Mutations in a minibinder directed against the serine/threonine-protein kinase RsbW

Target, RsbW from the Terrabacteria group: MSGSAVSEHRLDFASPPDDVSAVHDFLAGVWGTEPTVGPEDRMAFELALIELASNVVEHAGGGARVACSLDLAVTGDGLEARLTDDGRPTSVDPSAAALPDASAESGRGLALVGMVVDELRYERDGDRNRWTVRRGRAADGAAH

Starting binder: MEDFERLLEAILKRLENSPISDEEELEALFEEALAELEEPFGDVPDERARQKYEEFKETIDSMKSIEGKIAYMMLFIIYMSRYFKHKAKR

Folding the sequences together gives this model.
């Protein structure tokens, strides 16, 4: 949810022909525009979004084209992103943030995402998937 | 690629055998895994991969939670495994 937004950014992409490198390039641009986002927060959010986008590209399409939109808001309080895709529903419950172990069959990356962000939420809205990711940021570079 | 996948599986197996409340065991796991993670980047001519590893190291040094560090490292391993897998296909 937005507090007073410092900036808002949007990427539309589709796989095929795009792959997650589009998300990587998009984030590099955002970080260049938002130098006040500290390195820990940038890295955590980037790893989370790349993992999320990779799962969407690899699984939501089922071999068919999947269209995605990524909205990212940078606020004074943190980072919020929403990834919407028109692919198949997920079978993984992302609400349980915990370190996975060798017995985990799927959802290992999403469980890890839940460990490094403050909120990871999935909703199915009609025929679209919607993922929400939030991470609060340390004010004035304070360490956690 | 196979180095990253092998390391990830080793971490997962060790986590299966370790109580999450055993902070000393988690710290040992983290330090041992981090040492193994460094080896692939010593020989990598890929500047982007090397830069990402340096950014990862800086981030880890600023973190306090051992569970968070392990999660962060595992995510980084998955990211790099994917990165090199795509590079090999091209």
């Amino acid at each position: 949810m937005s507090g007073s937004a410092v900036s808002e950014h949007r990427l539309d992409f589709a796989s095929p022909p795009d792959d997650v490198s589009a998300v990587h390039d998009f984030l590099a641009g955002v970080w260049g525009t938002e130098p006040t986002v500290g390195p820990e927060d940038r890295m955590a959010f980037e790893l989370a979004l790349i993992e999320l986008a990779s799962n969407v590209v690899e699984h939501a399409g089922g071999g068919a084209r999947v269209a995605c939109s990524l909205d990212l808001a940078v606020t004074g309080d943190g980072l919020e992103a929403r990834l919407t895709d028109d692919g198949r529903p997920t079978s993984v419950d992302p609400s349980a943030a915990a370190l996975p172990d060798a017995s985990a069959e799927s959802g290992r990356g999403l469980a890890l995402v839940g460990m490094v962000v403050d909120e990871l939420r999935y909703e199915r809205d009609g025929d679209r998937n919607r993922w929400t990711v939030r991470r609060g940021r340390a004010a004035d570079g304070a360490a956690h | 690629m196979e180095d990253f996948e092998r390391l990830l599986e080793a971490i997962l197996k060790r986590l299966e055998n370790s109580p999450i409340s055993d902070e000393e065991e988690l710290e040992a796991l983290f330090e041992e895994a981090l040492a193994e993670l460094e080896e692939p980047f010593g020989d990598v001519p890929d500047e982007r991969a090397r830069q990402k590893y340096e950014e990862f190291k800086e981030t880890i040094d600023s973190m306090k939670s051992i569970e968070g560090k392990i999660a962060y490292m595992m995510l980084f391993i998955i990211y790099m495994s994917r990165y090199f897998k795509h590079k090999a296909k091209r």

All structures and binding outcomes described here were predicted computationally rather than measured.

1. The first variant combined p.Thr59Val and p.Ile78Arg. Binder Thr59 (helix 3) had rested against target Glu40 and Met43, while Ile78 (helix 4) had grazed target Glu51, Gly109 and Leu112. With the starting design as the reference, the pair raised predicted affinity and was carried forward. Val59 kept the same neighbours, whereas Arg78 formed salt bridges with target Glu51 and Glu105 and hydrogen-bonded to the Glu105 backbone. Charge complementarity probably helped, although neither mutation was tested alone.

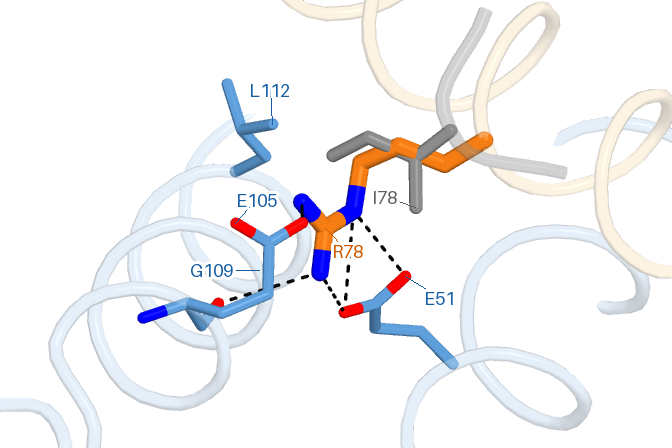
The p.Ile78Arg site, with the old side chain in gray, the new one in orange and target Glu51, Glu105, Gly109 and Leu112 in blue. These views use one predicted model apiece and draw its polar contacts as dashes; the text counts only contacts that most of the models share.

2. Mutation p.Leu75Val shortened a helix 4 residue that had nestled among target Leu47, Glu51, Leu112, Val113 and Val116. It greatly worsened predicted binding and was discarded. Valine reached only Leu47 and Leu112, suggesting that this largely hydrophobic pocket needed the length of leucine.

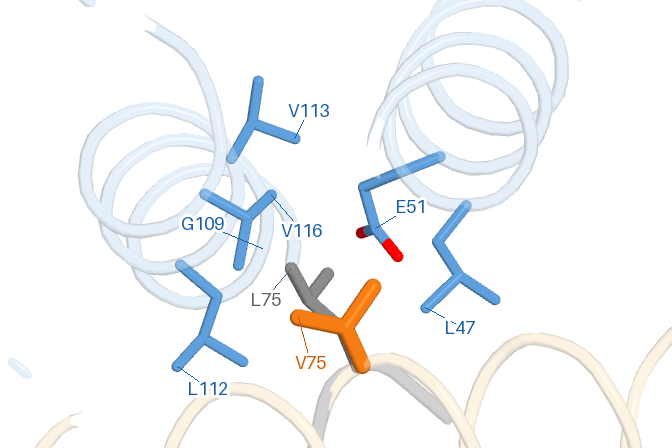
Binder p.Leu75Val among target Leu47, Glu51, Leu112, Val113 and Val116.

3. This variant carried p.Glu55Phe, p.Glu58Leu and p.Tyr72Phe. In helix 3, binder Glu55 had brushed target Met43 and Glu58 had lacked a stable partner. Tyr72 (helix 4) had contacted target Met43, Ala44, Leu47 and Val116, hydrogen-bonding to the Ala44 backbone. The design ended up binding worse in the model, and the reference stood. Phe55 leaned on Met43, while Phe72 kept its packing without the hydrogen bond. Loss of the hydroxyl may have contributed, but could not be separated from the helix 3 changes.

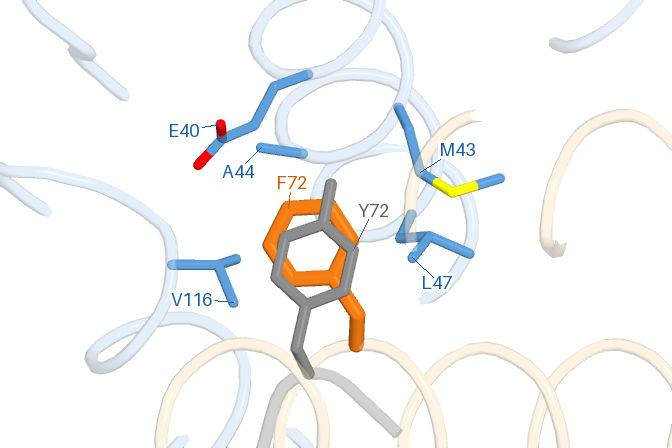
Binder p.Tyr72Phe beside target Glu40, Met43, Ala44, Leu47 and Val116.

4. Mutations p.Arg48Pro (helix 3) and p.Ala71Glu (helix 4) replaced an arginine paired with target Asp25 and an alanine lying against target Met115. Relative to the reference, they lowered predicted affinity and were dropped. Pro48 made no lasting contact, and Glu71 met target Leu112 and Met115. A proline within a helix and a carboxylate against nonpolar residues were both plausible costs.

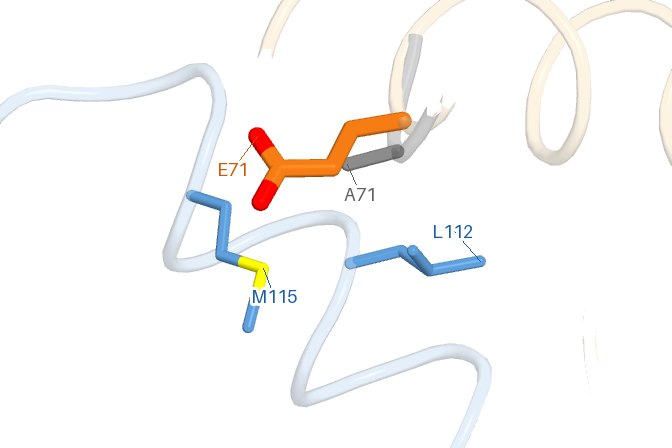
Binder p.Ala71Glu beside target Leu112 and Met115.

5. Helix 4 received p.Leu75Ala and p.His86Tyr. Binder Leu75 had filled the hydrophobic pocket, and His86 had touched target Asp19 and Val20, hydrogen-bonding to the former. The pair weakened modelled binding and was not kept. Ala75 reached only target Leu47, and Tyr86 retained both neighbours but lost the hydrogen bond. An underfilled pocket was a likely contributor, as in variant 2.

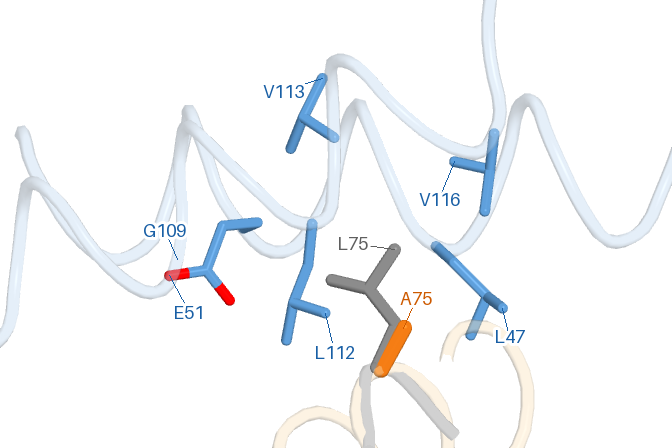
Binder p.Leu75Ala among target Leu47, Glu51, Leu112, Val113 and Val116.

6. The single mutation p.Arg48Asn replaced the binder's salt-bridge partner for target Asp25. The variant was predicted to bind about as well as before, and the reference was unchanged. Asn48 had no persistent target contact, implying that the bridge added little and that its loss was unlikely to explain variant 4.

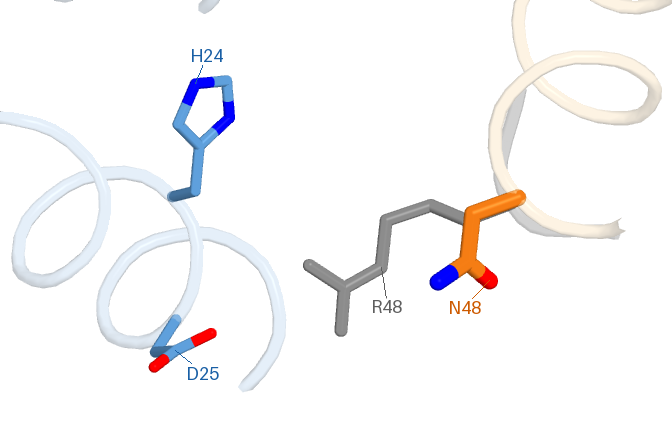
Binder p.Arg48Asn near target His24 and Asp25.

7. This variant joined p.Phe56Pro (helix 3) with p.Ala71Asp. Binder Phe56 had lightly touched target Met43, and Ala71 had adjoined target Met115. Against the reference, predicted affinity fell sharply, and both mutations were rejected. Asp71 lay against target Leu112 and Met115, Pro56 had no stable contact, and binder Val59 and Tyr72 lost their packing with Met43. Helix distortion, an acid on a nonpolar surface, or both may have been responsible.

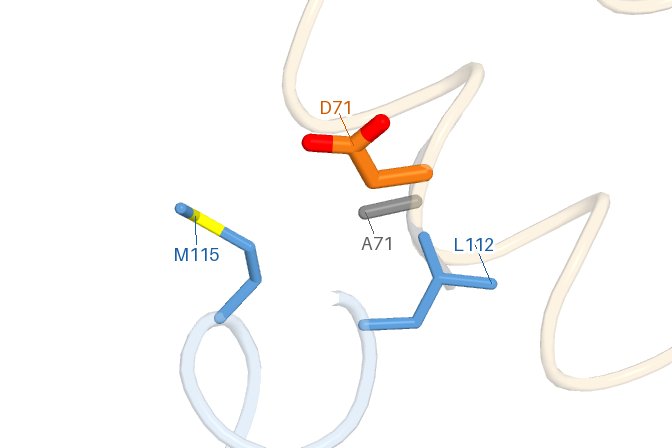
Binder p.Ala71Asp beside target Leu112 and Met115.

8. Mutations p.Arg78Pro and p.Arg82Tyr removed two charges from helix 4. Binder Arg78 had bridged target Glu51 and Glu105, while Arg82 had paired with Glu51 and hydrogen-bonded to target Ser54. The combination worsened computed binding and was set aside. Pro78 no longer engaged the target steadily, and Tyr82 rested on target Val20. The lost salt bridges probably mattered, and proline may also have strained the helix.

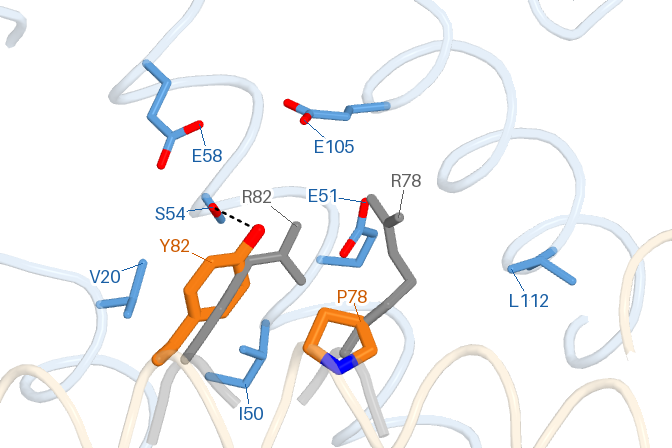
Binder p.Arg78Pro and p.Arg82Tyr with target Val20, Glu51, Ser54, Glu58 and Glu105.

9. Next came p.Glu55Asp and p.Leu75Phe. Binder Glu55 had only skimmed target Met43, whereas Leu75 had occupied the pocket between target Leu47 and Leu112. The design ended up with far worse predicted binding, leaving the reference in place. No reliable pose emerged, so new contacts could not be assigned. The aromatic ring may have been too bulky for the pocket, though its effect was not isolated.

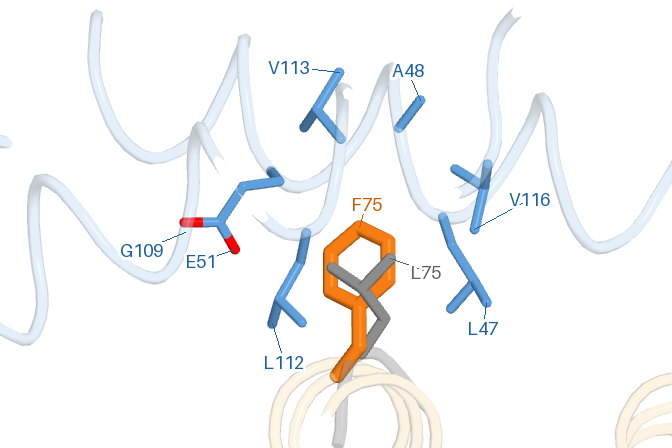
Binder p.Leu75Phe with target Leu47, Ala48, Glu51, Leu112, Val113 and Val116.

10. Three helix 4 side chains were shortened by p.Ala71Gly, p.Leu75Val and p.Arg82Val. They had contacted, respectively, target Met115, the hydrophobic pocket, and target Glu51 and Ser54. Compared with the reference, the set lowered expected affinity and was discarded. The binder shifted, placing Val75 against target Met43 and Leu47 and Val82 against target Ile50, with Gly71 lacking a steady partner. Reduced packing and a lost salt bridge were likely causes, but the contacts did not explain why the decline was smaller than with p.Leu75Val alone.

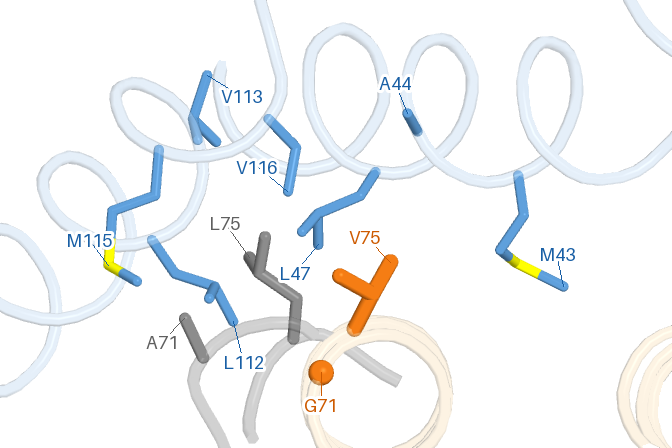
Binder p.Leu75Val and p.Ala71Gly with target Met43, Leu47, Leu112, Met115 and Val116.

11. Mutation p.Val59Gly removed a helix 3 side chain that had lain against target Glu40 and Met43. It improved predicted binding, and the variant became the reference. Gly59 only grazed Glu40, but binder Glu58, Ser62 and Met63 gained contacts with target Pro39, Arg135 and Val116, respectively. Binder Tyr72 lost its contact with Val116 and its hydrogen bond to target Ala44. Removing bulk perhaps let the end of helix 3 and the following loop settle more favorably.

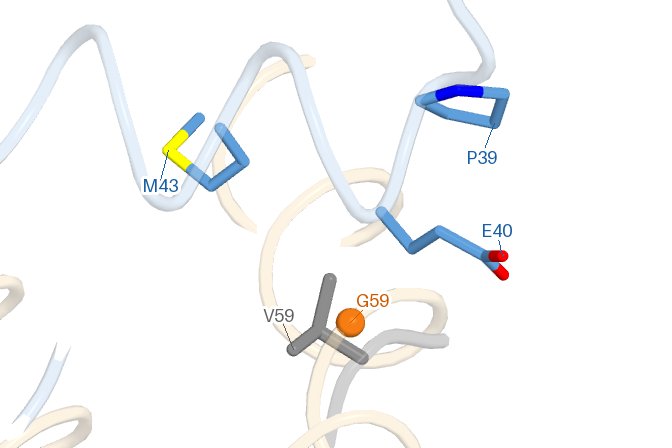
Binder p.Val59Gly beside target Pro39, Glu40 and Met43.

12. This variant carried p.Lys64Asp, p.Ala71Val and p.Tyr72Met. Binder Lys64, in a loop, had lacked a stable contact; Ala71 had touched target Leu112 and Met115; and Tyr72 had covered target Met43, Ala44 and Leu47. Modelled binding ended up about where it had been, and the reference was retained. Val71 and Met72 each added target Val116, while Asp64 remained unengaged. The extra packing may have been offset elsewhere, for example by binder Glu55 approaching the like-charged target Glu46.

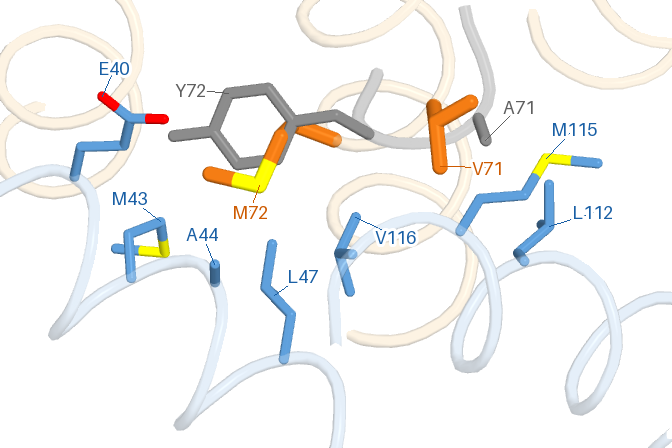
Binder p.Tyr72Met and p.Ala71Val with target Met43, Ala44, Leu47, Leu112, Met115 and Val116.

13. Here p.Tyr72Met accompanied p.Met1Ser and p.His86Arg. Binder Met1 had made no lasting contact, Tyr72 had covered target Met43, Ala44 and Leu47, and His86 had hydrogen-bonded to target Asp19. With the reference as the baseline, the three raised predicted affinity and were carried forward. Arg86 formed a salt bridge with Asp19, Met72 again added target Val116, and Ser1 stayed unengaged. The new charge pair was a plausible explanation, but no variant isolated it.

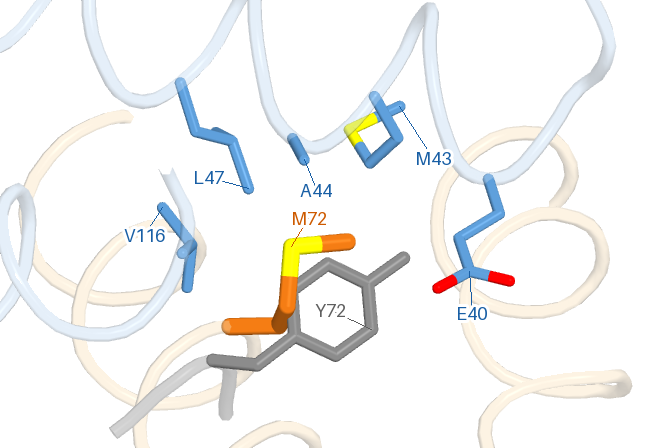
Binder p.Tyr72Met beside target Glu40, Met43, Ala44, Leu47 and Val116.

14. Mutations p.Glu55Lys and p.Ala71Asn replaced a glutamate close to target Glu46 and an alanine against target Met115. They left predicted binding essentially unchanged and were not adopted. Lys55 merely brushed target Met43, and Asn71 contacted target Leu112 and Met115. Any relief of repulsion may have been cancelled by loss of the salt bridge between binder Lys52 and target Glu46.

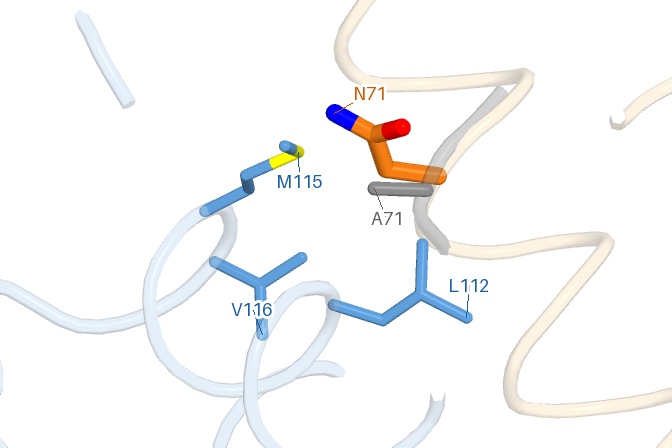
Binder p.Ala71Asn near target Leu112, Met115 and Val116.

15. This variant paired p.Lys52Gly with p.Leu75Glu. Binder Lys52 (helix 3) had hydrogen-bonded to target His24 and bridged to target Glu46, while Leu75 had filled the pocket. The design was predicted to bind far worse and was rejected. It could not be placed on the target with confidence. Burying a carboxylate would probably have been costly, and glycine both removed the lysine's charge and may have loosened helix 3.

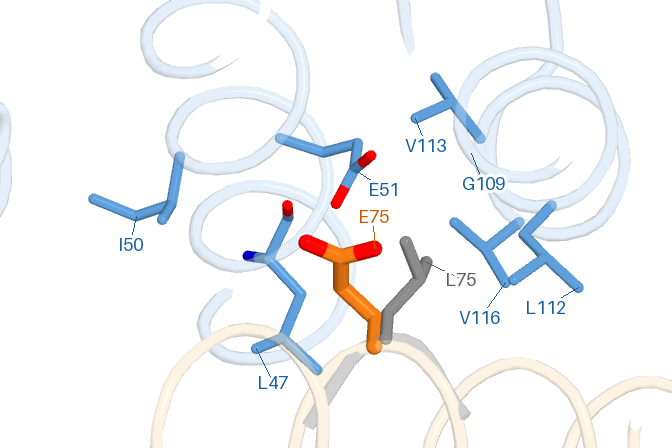
Binder p.Leu75Glu, superimposed on the reference pose, with target Leu47, Ile50, Glu51, Leu112, Val113 and Val116.

16. Mutations p.Tyr79Gln and p.Arg82Gln altered helix 4, where Tyr79 had lain across target Leu47 and Ile50, and Arg82 had bridged target Glu51 and Glu58 while touching Ser54. Computed affinity stayed near that of the reference, which was kept. Gln79 preserved the packing and added hydrogen bonds to Glu51 and the Leu47 backbone, and Gln82 hydrogen-bonded to Ser54. These neutral bonds apparently compensated for the salt bridges.

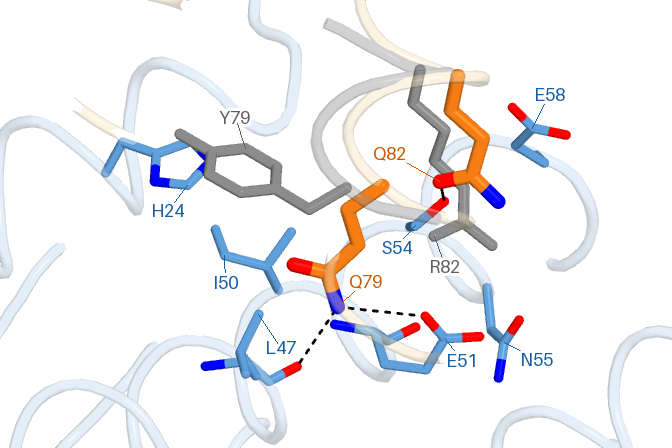
Binder p.Tyr79Gln and p.Arg82Gln with target Leu47, Ile50, Glu51, Ser54 and Glu58.

17. This variant combined p.Arg48Tyr and p.Ala71Arg. Binder Arg48 had engaged target His24 and Asp25, and Ala71 had adjoined target Met115. The pair made little difference to expected binding and was not retained. Tyr48 only skimmed His24, again suggesting that the Asp25 bridge was dispensable. Arg71 lay along target Leu112 and Met115, perhaps packing its aliphatic stem while leaving its charge solvated.

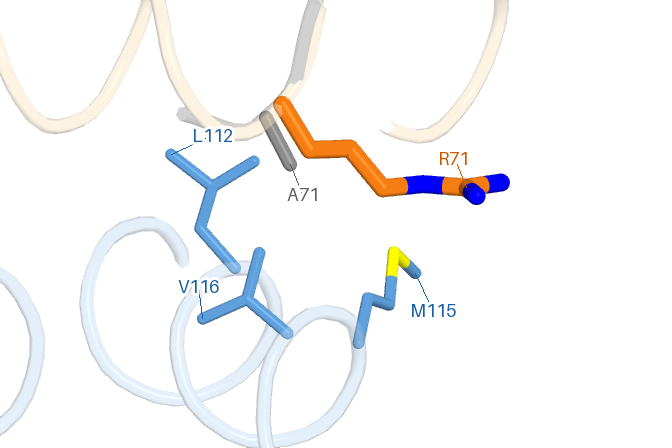
Binder p.Ala71Arg near target Leu112, Met115 and Val116.

18. Helix 4 received p.Glu67Ile and p.Arg78Phe. Binder Glu67 had scarcely reached target Met115, whereas Arg78 had bridged target Glu51 and Glu105. The design ended up binding worse in the model, and the reference stood. Ile67 remained marginal, and Phe78 settled against target Arg108, Gly109 and Leu112. This packing probably failed to replace the arginine's salt bridges and backbone hydrogen bond.

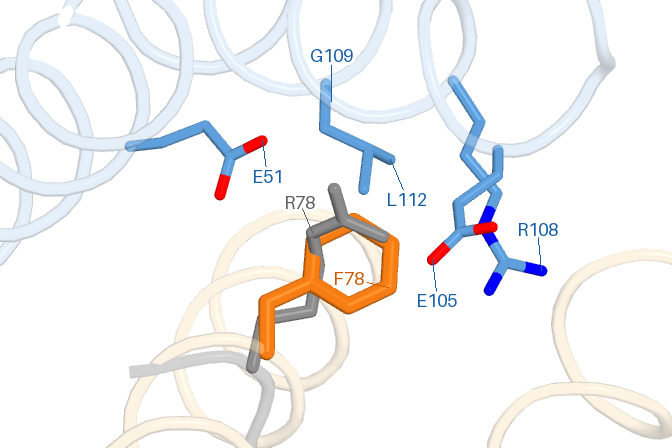
Binder p.Arg78Phe among target Glu51, Glu105, Arg108, Gly109 and Leu112.

The best design overall was variant 13, which differed from the start by p.Met1Ser, p.Thr59Gly, p.Tyr72Met, p.Ile78Arg and p.His86Arg. It had a confidently modelled interface and was predicted to bind far better than the starting design.

Final binder: SEDFERLLEAILKRLENSPISDEEELEALFEEALAELEEPFGDVPDERARQKYEEFKEGIDSMKSIEGKIAMMMLFIRYMSRYFKRKAKR

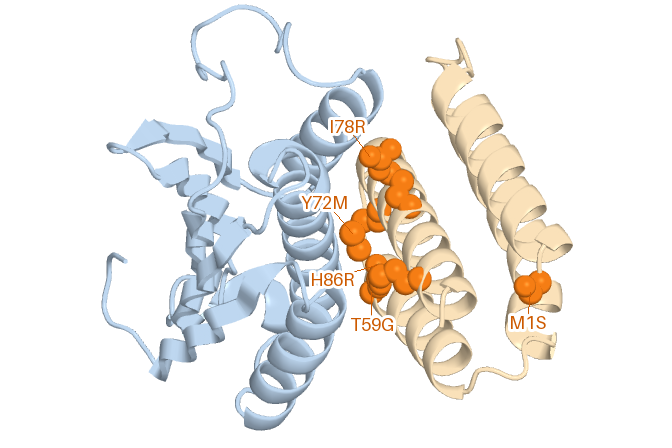
The whole final complex, with the target in pale blue, the binder in pale orange and side chains that differ from the start as orange spheres.

The predictions favored an interface carried by binder helix 4, with a hydrophobic centre and basic side chains beside it. Leu75 suited the pocket lined by target Leu47, Leu112, Val113 and Val116, and every variant with a smaller, aromatic or acidic residue there fared worse. Methionine or tyrosine at binder position 72 covered target Met43, Ala44 and Leu47. The favored designs placed arginine at position 78 against target Glu51 and Glu105, and at position 86 against target Asp19. Binder Tyr79 and Arg82 could be exchanged together for hydrogen-bonding glutamines. In helix 3, glycine was preferred to valine at position 59, and the charge at position 48 mattered little. Position 71 tolerated valine, asparagine and arginine in the combinations tried. The predictions disfavored variants with an acid at position 71 or a proline in helix 3 or 4, although neither feature was tested alone.